# Designing a minibinder against bacterial agmatinase

How does a small helical protein grip a surface that mixes exposed backbone, charged side chains and scattered hydrophobic patches? This site on bacterial agmatinase poses that problem: covering nonpolar surface is favorable, but any polar group buried along the way needs a partner to replace the water it loses.

Target sequence: MTPQEIRSRFGGDEVPATSLADADIVILPLCYESASSYGTGSKHGPSHILNASIQLERIDEETLLDWGLFKIHTMTPLIPEDSPEKAVEQMRKAAGKVIGEGKYLLSLGGDHASSIGPIRAAAEAYPNLGILQVDAHLDLREEWNGSRFNHACVMRRVSEISDISIVQVGIRAFSEQELEVLKTGSNFTTFYAHQIDPVDSAWMEEALAALPDTVYISIDLDGLDPSVIPGTGTPEPGGFSYRQVVELIKKVGGAKNVVAADITELTKIEGFQVSEYTAAKIATKIMIHCFNSNVTRKASL

Starting binder: STMSDKEIIRLLLAQIPETEAPLAEVIAEVEADEEAGDGGASEETREARKKARFELRVSLNLLKKALFNQLMK

Folding the sequences together gives this model.
């Protein structure tokens, strides 16, 4: 890794650099975008999130923890090959190296197809893995635009993993064929957006009850409302508020062993930094609530 | 004055990094010595050691999380 790559690390120069060997939390930038006719540019999502992270304050307002003191290593960006199967395998191997050492992995996508490899790697290391999918879309298509590894197929591929459980929250866009997959599958629990109270969080206890002890959190940013994150390829109205997503992350992190997570589907709206800034802030909430290790509370003195 | 449960938990959390890093260094040194000094170690033995290191790290992570969750109550 070159010095220029170190300068692109999460949190920038105000956060002490941590080697991969010493890290507890590893951020893996996955600069990948499968073929898509709408919302292209998600392969740049990792760099937009990392650039935005430089502007973040280190003290978490809720916990008073200083996430800048976490042992975070930002890996060299992975730019996978164009072949979907080879790209998924490259991302699985890179994720597996981190997960296989017992470290926490936060992957920054990419379109949502960036999640397949890391999820496969987590499932190889941890039995009885559950997926918490924050998303507007089911992503259960068998294929889309000629590929079984398209962003619309992610959870279809994930559902093929033995003993995997998938809890989907915020769902509000899907096809009839995807509904048939839900009806014939036994490993899905789906919380549709219209069934989720916009204020009351009682539904989160039902989502927790549906998850096993070991969890992977996959955040498709289009799960949040377009008024919160407009910079996605398919901005479906009626999504989560920022505070709902943070509360969900907090509840899951406190009740479950979250071993890895990802944030996907960011596209940049030029001149309008809301989307990447919000995504970077969500990354800190994942680290705070799910990946805490030995932390110092400087602000609580 | 007497220490509260939260103060005790903070002290315990502070001690984990001090013990964890030396143990990880010892494990890494043993693995490096085996690669340099004995190319005859079986693939099964290397995989067993890798798995043991993984399980140790995961167990320590779970302990830290349990202590932290108590602190945040």
């Amino acid at each position: 890794m070159t010095p220029q790559e170190i300068r692109s690390r999460f949190g920038g120069d105000e956060v002490p650099a941590t080697s991969l060997a010493d890290a507890d939390i590893v951020i893996l930038p996955l600069c990948y975008e499968s073929a898509s006719s709408y919302g292209t540019g998600s392969k740049h999502g990792p760099s937009h999130i990392l650039n935005a992270s430089i502007q973040l304050e280190r003290i978490d307002e809720e916990t008073l923890l200083d996430w800048g003191l976490f042992k975070i290593h930002t890996m060299t960006p992975l730019i996978p090959e164009d072949s979907p199967e080879k790209a998924v395998e490259q991302m699985r191997k890179a994720a597996g190296k981190v997960i296989g050492e017992g470290k926490y992995l936060l992957s920054l996508g990419g379109d949502h197809a960036s999640s397949i490899g890391p999820i496969r790697a987590a499932a190889e290391a941890y039995p009885n893995l559950g997926i918490l999918q924050v998303d507007a879309h089911l992503d259960l298509r068998e294929e889309w635009n000629g590929s079984r590894f398209n962003h619309a197929c992610v959870m279809r591929r994930v559902s093929e993993i033995s003993d995997i459980s998938i809890v989907q929250v915020g769902i509000r866009a899907f096809s009839e064929q995807e509904l048939e997959v839900l009806k014939t599958g036994s490993n899905f629990t789906t919380f549709y957006a219209h069934q989720i109270d916009p204020v009351d969080s009682a539904w989160m206890e039902e989502a927790l009850a549906a998850l096993p002890d070991t969890v992977y959190i996959s955040i498709d940013l289009d799960g949040l409302d377009p008024s919160v994150i407009p910079g996605t390829g398919t901005p479906e109205p009626g999504g989560f508020s920022y505070r709902q997503v943070v509360e969900l992350i907090k509840k899951v992190g406190g009740a479950k062993n979250v071993v890895a997570a990802d944030i996907t589907e960011l596209t940049k709206i030029e001149g309008f930094q809301v989307s990447e800034y919000t995504a970077a802030k969500i990354a800190t909430k994942i680290m705070i609530h799910c990946f805490n290790s030995n932390v110092t509370r400087k602000a609580s003195l | 004055s007497t220490m509260s449960d939260k103060e005790i938990i903070r002290l315990l959390l502070a001690q984990i990094p001090e013990t964890e890093a030396p143990l990880a260094e010892v494990i890494a040194e043993v693995e490096a010595d085996e690669e340099a000094g004995d190319g005859g170690a079986s693939e099964e033995t290397r995989e067993a050691r890798k798995k043991a290191r993984f399980e140790l790290r995961v167990s320590l992570n779970l302990l830290k999380k349990a202590l932290f969750n108590q602190l945040m109550k």

Every structure and outcome here is a prediction drawn from a modeled interface, and none is measured.

The starting binder docks through its second helix, with Phe54 near one end of the contact and Phe68 near the other. Each mutant is made from the current lead, initially this design, and compared with it.

## 1. Glu29 to Gln

What happens when Glu29, on the binder's first helix and without lasting target contact, becomes Gln? Predicted binding hardly moves, and the starting design stays the lead. Gln29 finds no partner either, so this charge probably matters little to the interface.

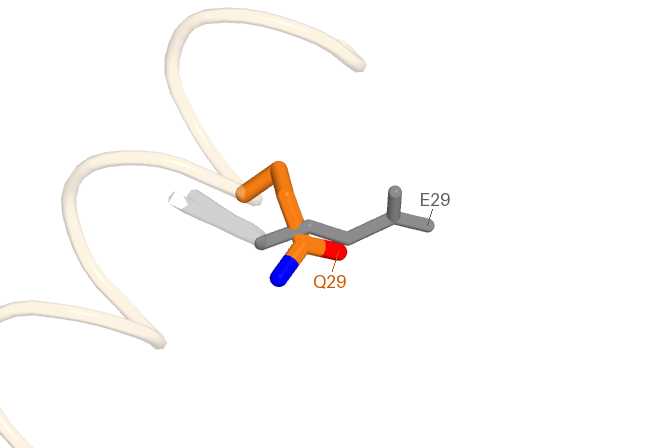
Glu29 to Gln, with the old side chain gray and the new one orange; target residues, blue in close-ups, are too distant to appear. The close-ups each come from a single predicted structure, whose polar contacts are dashed; the text counts only contacts that most of the models share.

## 2. Lys65 to Leu

Lys65, on the binder's second helix, grazes the target's Gly253, Lys256, Asn257, Val258, Cys290 and Asn292. How does Leu fare there? It is expected to hurt badly and is dropped. The mutant has no reliable docked position. A likely reason is that Leu cannot donate hydrogen bonds to the nearby carbonyl and amide groups, as Lys can.

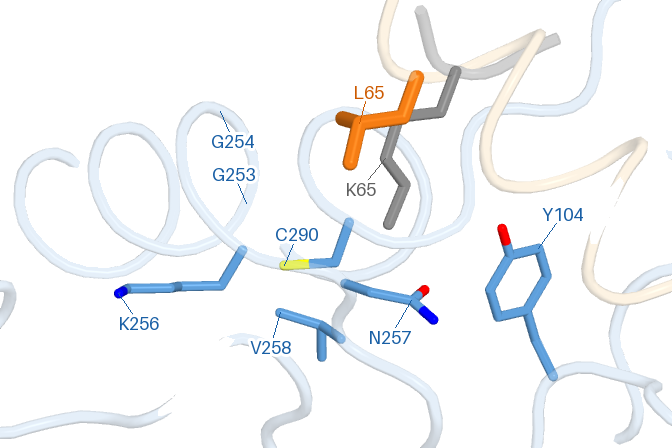
Lys65 to Leu, beside target residues including Gly253, Asn257 and Cys290.

## 3. Ala14 to Glu

Does it matter if Ala14, a first-helix binder residue with no persistent contact, grows into Glu? The replacement is expected to make little difference and is not kept. Glu14 rests against the target's Thr296, and the binder's Leu13 meets target Val295, but added contacts need not improve a design.

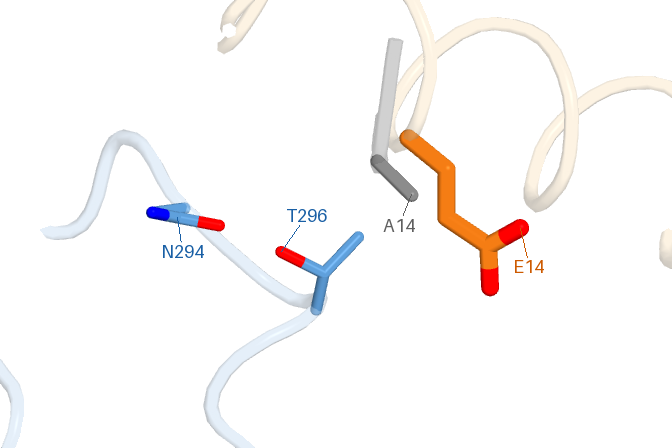
Ala14 to Glu, with the target's Asn294 and Thr296.

## 4. Pro17 to Ala

The binder's Pro17, in the first helix, brushes the target's Asn294. What does Ala do in its place? It is expected to help, and this mutant becomes the current lead. Ala17 has no regular target partner, so contacts do not explain the gain. Ala may steady the helix by restoring the backbone NH that proline lacks.

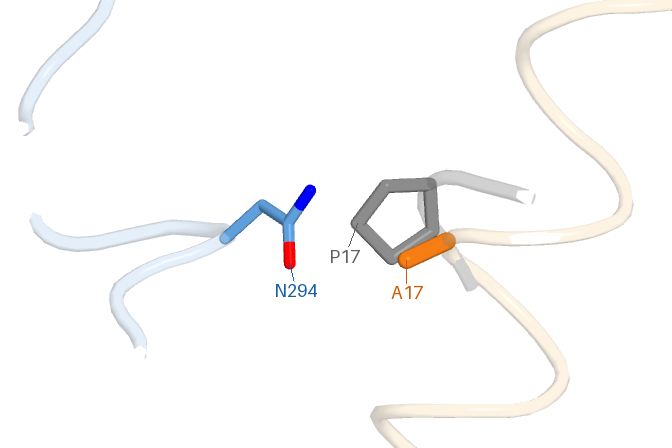
Pro17 to Ala, near the target's Asn294.

## 5. Glu29 to Gln

With Ala17 in place, the binder's Glu29 still makes no lasting contact. Does Gln behave differently in this background? Again the expected effect is negligible, and the lead keeps Glu29. Gln29 remains unengaged, consistent with a position outside the interface.

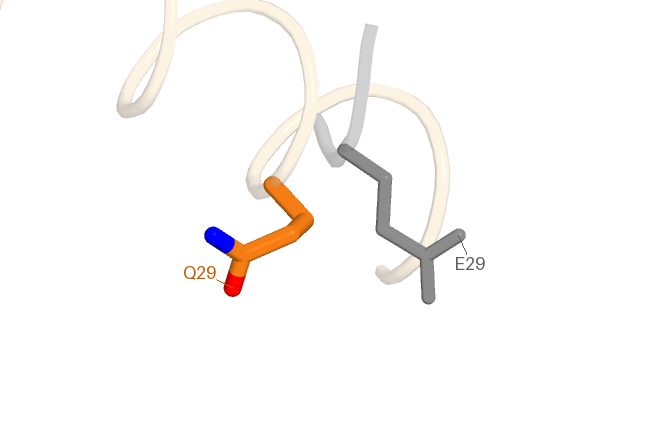
Glu29 to Gln, with no target residue near enough to draw.

## 6. Arg10 to Met

In the starting model, the binder's first-helix Arg10 lies near another positive charge, the target's Arg297, though in the current lead it has no stable contact. What follows from making it Met? Binding is predicted to stay much the same, so Arg remains. Met10 only skims the target's Val295, and removing the charge seems to achieve little by itself.

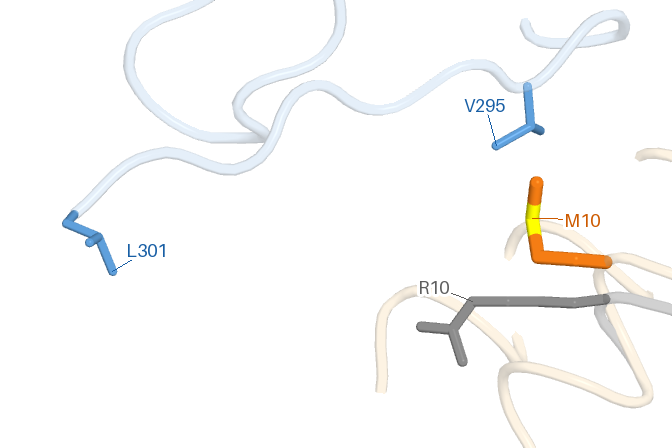
Arg10 to Met, with the target's Val295 and Leu301.

## 7. Met72 to Leu

Near the end of the binder's second helix, Met72 leans on the target's Thr63. What if it becomes Leu? This is expected neither to help nor to hurt, and the lead stands. Leu72 covers the same threonine, while the binder's Lys64 gains a hydrogen bond to the backbone of target Ser293. Either hydrophobic side chain appears adequate.

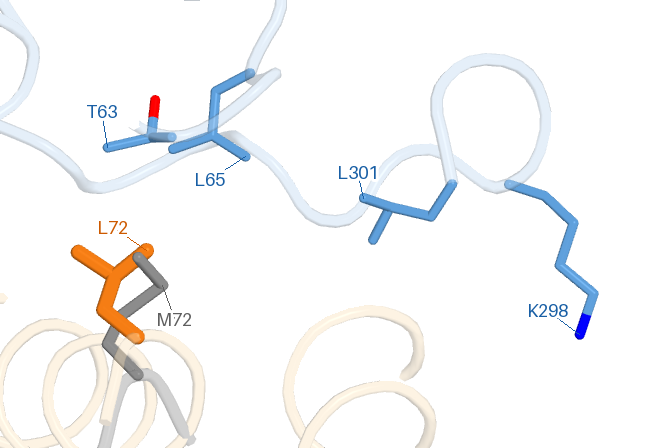
Met72 to Leu, among the target's Thr63, Leu65, Lys298 and Leu301.

## 8. Arg53 to Pro

The binder's second-helix Arg53 forms a salt bridge with target Glu101 in the starting model, but only just reaches it in the current lead. How does Pro compare? A large loss of binding is predicted, and Arg stays. No convincing complex emerges. Proline removes the complementary charge and may also distort the helix, two effects this mutant cannot separate.

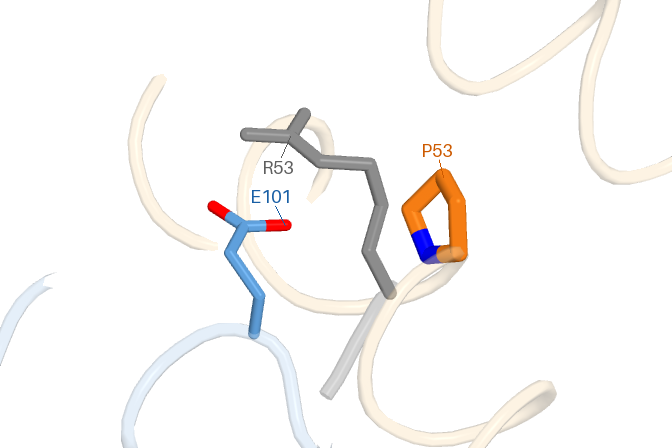
Arg53 to Pro, laid onto the earlier design's pose beside the target's Glu101.

## 9. Phe54 to Met

Next along that helix, the binder's Phe54 lies against the target's Gly100, Gly102, Ala125 and Tyr126. What comes of using Met, which is also hydrophobic? It is expected to hurt greatly and is discarded. The binder can no longer be placed with confidence. Glycines leave the target backbone exposed, and a flat ring plausibly covers it better than a flexible chain.

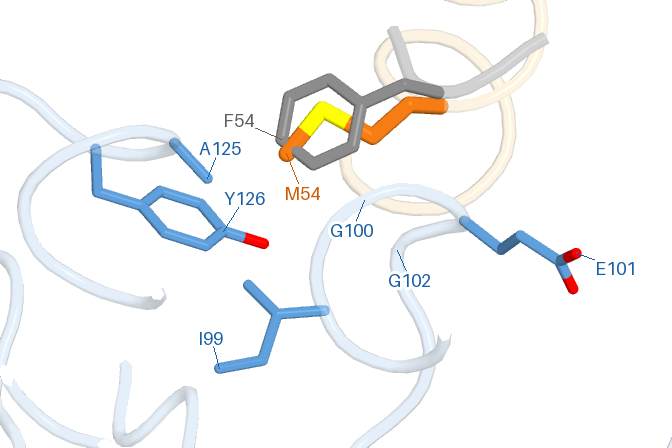
Phe54 to Met, facing the target's Ile99 through Gly102, Ala125 and Tyr126.

## 10. Phe54 to Ile

What about replacing the binder's Phe54 with Ile, stiffer than Met, against the same glycine and tyrosine patch? Predicted binding falls steeply, so Phe is retained. This mutant also lacks a dependable pose, which suggests that hydrophobicity without the ring's shape and reach is insufficient.

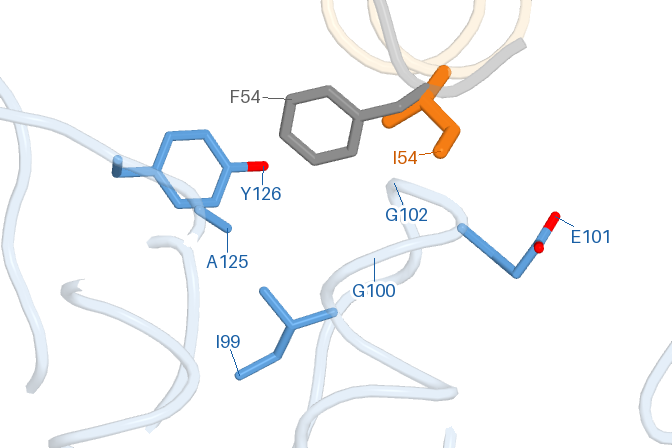
Phe54 to Ile, with target residues including Gly100, Gly102 and Tyr126.

## 11. Arg10 to Gln

The binder's Arg10 still has no settled target partner. How does neutral, polar Gln do there? It is expected to help greatly, and Gln10 joins Ala17 in the current lead.

Gln10 makes no lasting contact itself, but the pose shifts. The binder's Leu13 now nestles against target Thr296 and Ala299, and its Ile16 against Thr296. The binder's Glu31 no longer sits near the like charge of target Glu101, and its Lys65 loses a hydrogen bond to target Asn257. Better packing and less repulsion may explain the gain. Charge removal alone cannot, since Met changes little, and the contacts do not reveal why Gln prompts the shift.

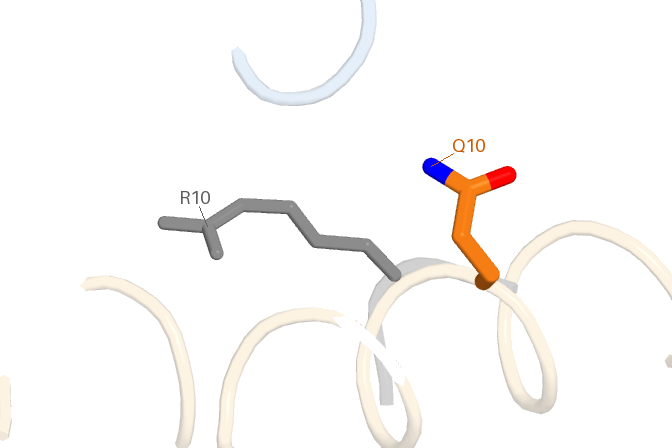
Arg10 to Gln, with the old binder laid onto the new pose and no target residue close enough to show.

## 12. Leu71 to His

Leu71, late in the binder's second helix, sits against the target's Ala299. What does His bring? The replacement is expected to hurt severely, and Leu stays. His71 merely grazes target Lys298. Packing is also lost between binder Leu13 and target Ala299, binder Ile16 and target Thr296, and binder Arg53 and target Glu101, while binder Lys65 regains its bond to target Asn257. The more polar ring probably unsettles a hydrophobic cluster that positions both helices.

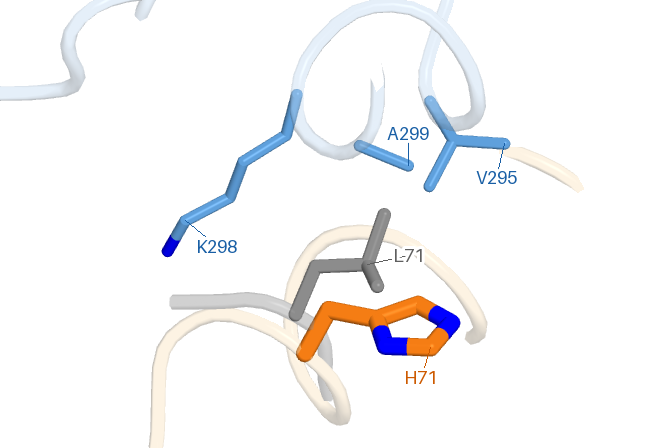
Leu71 to His, by the target's Val295, Lys298 and Ala299.

## 13. Phe54 to Ala

In the current lead, the binder's Phe54 still covers target Gly100, Gly102, Ala125 and Tyr126. What if it becomes small, helix-favoring Ala? The prediction is far worse, leaving the lead unchanged. No trustworthy docking results, presumably because a methyl group leaves most of that patch uncovered.

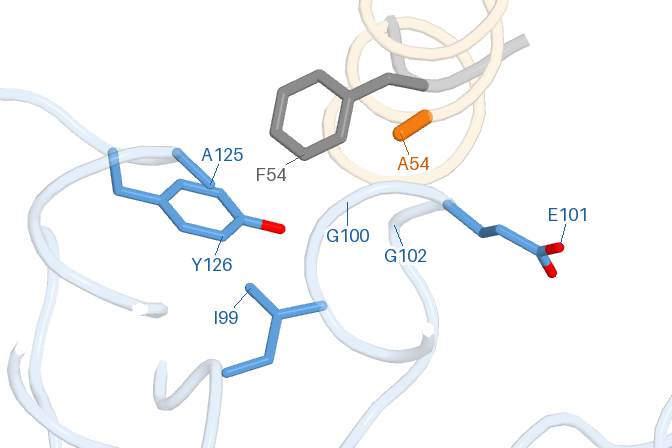
Phe54 to Ala, laid onto the earlier design's pose near the target's Gly100, Gly102, Ala125 and Tyr126.

## 14. Leu67 to Val

The binder's second-helix Leu67 touches the target's Val295, Thr296 and Ala299. How much does shortening it to Val matter? Little change in binding is expected, and the lead keeps Leu. Val67 reaches only Val295, and the binder's Arg53 loses its salt bridge to target Glu101. Neighboring hydrophobic side chains may supply enough packing to tolerate the smaller residue.

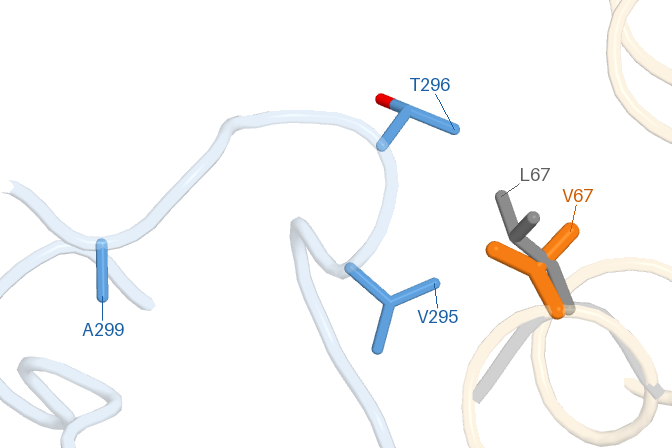
Leu67 to Val, with the target's Val295, Thr296 and Ala299.

## 15. Phe54 to Gln

Gln offers a flat amide that can hydrogen-bond to backbone. How does it serve in place of the binder's Phe54, over the target's glycines, Ala125 and Tyr126? It is expected to hurt sharply and is set aside. Its placement on the target is uncertain. Together with Met, Ile and Ala, this points to a need for a broad aromatic face.

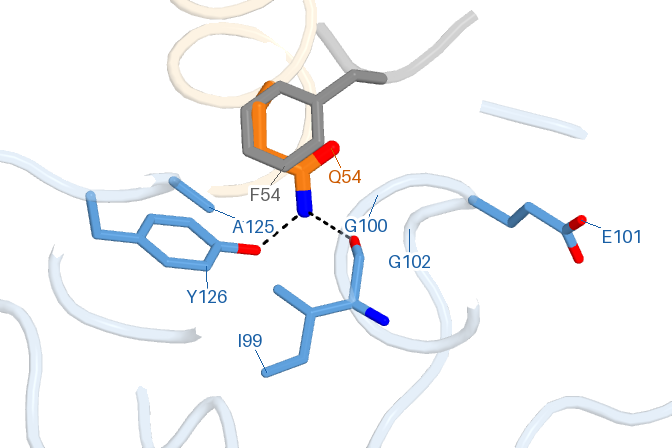
Phe54 to Gln, opposite the target's Ile99 through Gly102, Ala125 and Tyr126.

## What this target wants from a binder

The best design carries Pro17 to Ala and Arg10 to Gln. It is predicted to bind far better than the start, with a confidently modeled interface.

Final binder: STMSDKEIIQLLLAQIAETEAPLAEVIAEVEADEEAGDGGASEETREARKKARFELRVSLNLLKKALFNQLMK

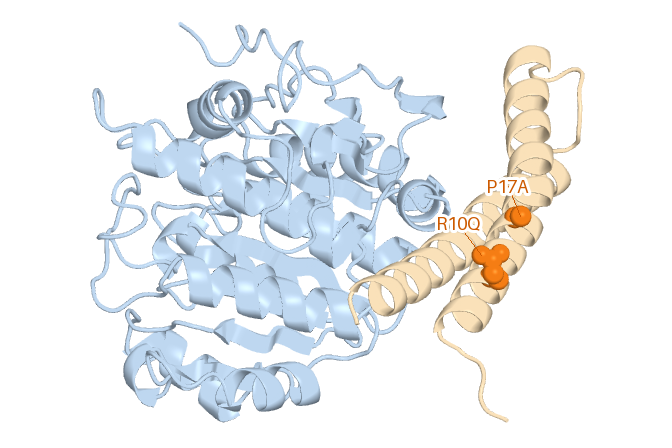
The whole final complex, with the target pale blue, the binder pale orange and side chains that differ from the start as orange spheres.

The predictions favor Phe at binder position 54, over the target's glycines and Tyr126, and hydrophobic Leu at 71, against target Ala299. They favor Arg53, which pairs with target Glu101, and Lys65, which in the final model hydrogen-bonds to target Asn292 and the backbone of Gly253 and Cys290.

Other modeled contacts are untested by replacement. The binder's Phe68 fits among target Thr63, Leu65, Ile288, His289, Asn292 and Val295. Its Arg57, Asn61 and Asn69 bond to target backbone, while its Leu13 and Ile16 add packing from the first helix.

On that helix, the predictions prefer Gln10 and Ala17, although neither holds the target directly. The binder tolerates Val at 67 and Leu at 72. The replacements to avoid, on these predictions, are proline at 53, a nonaromatic residue at 54, nonpolar Leu at 65 and polar His at 71.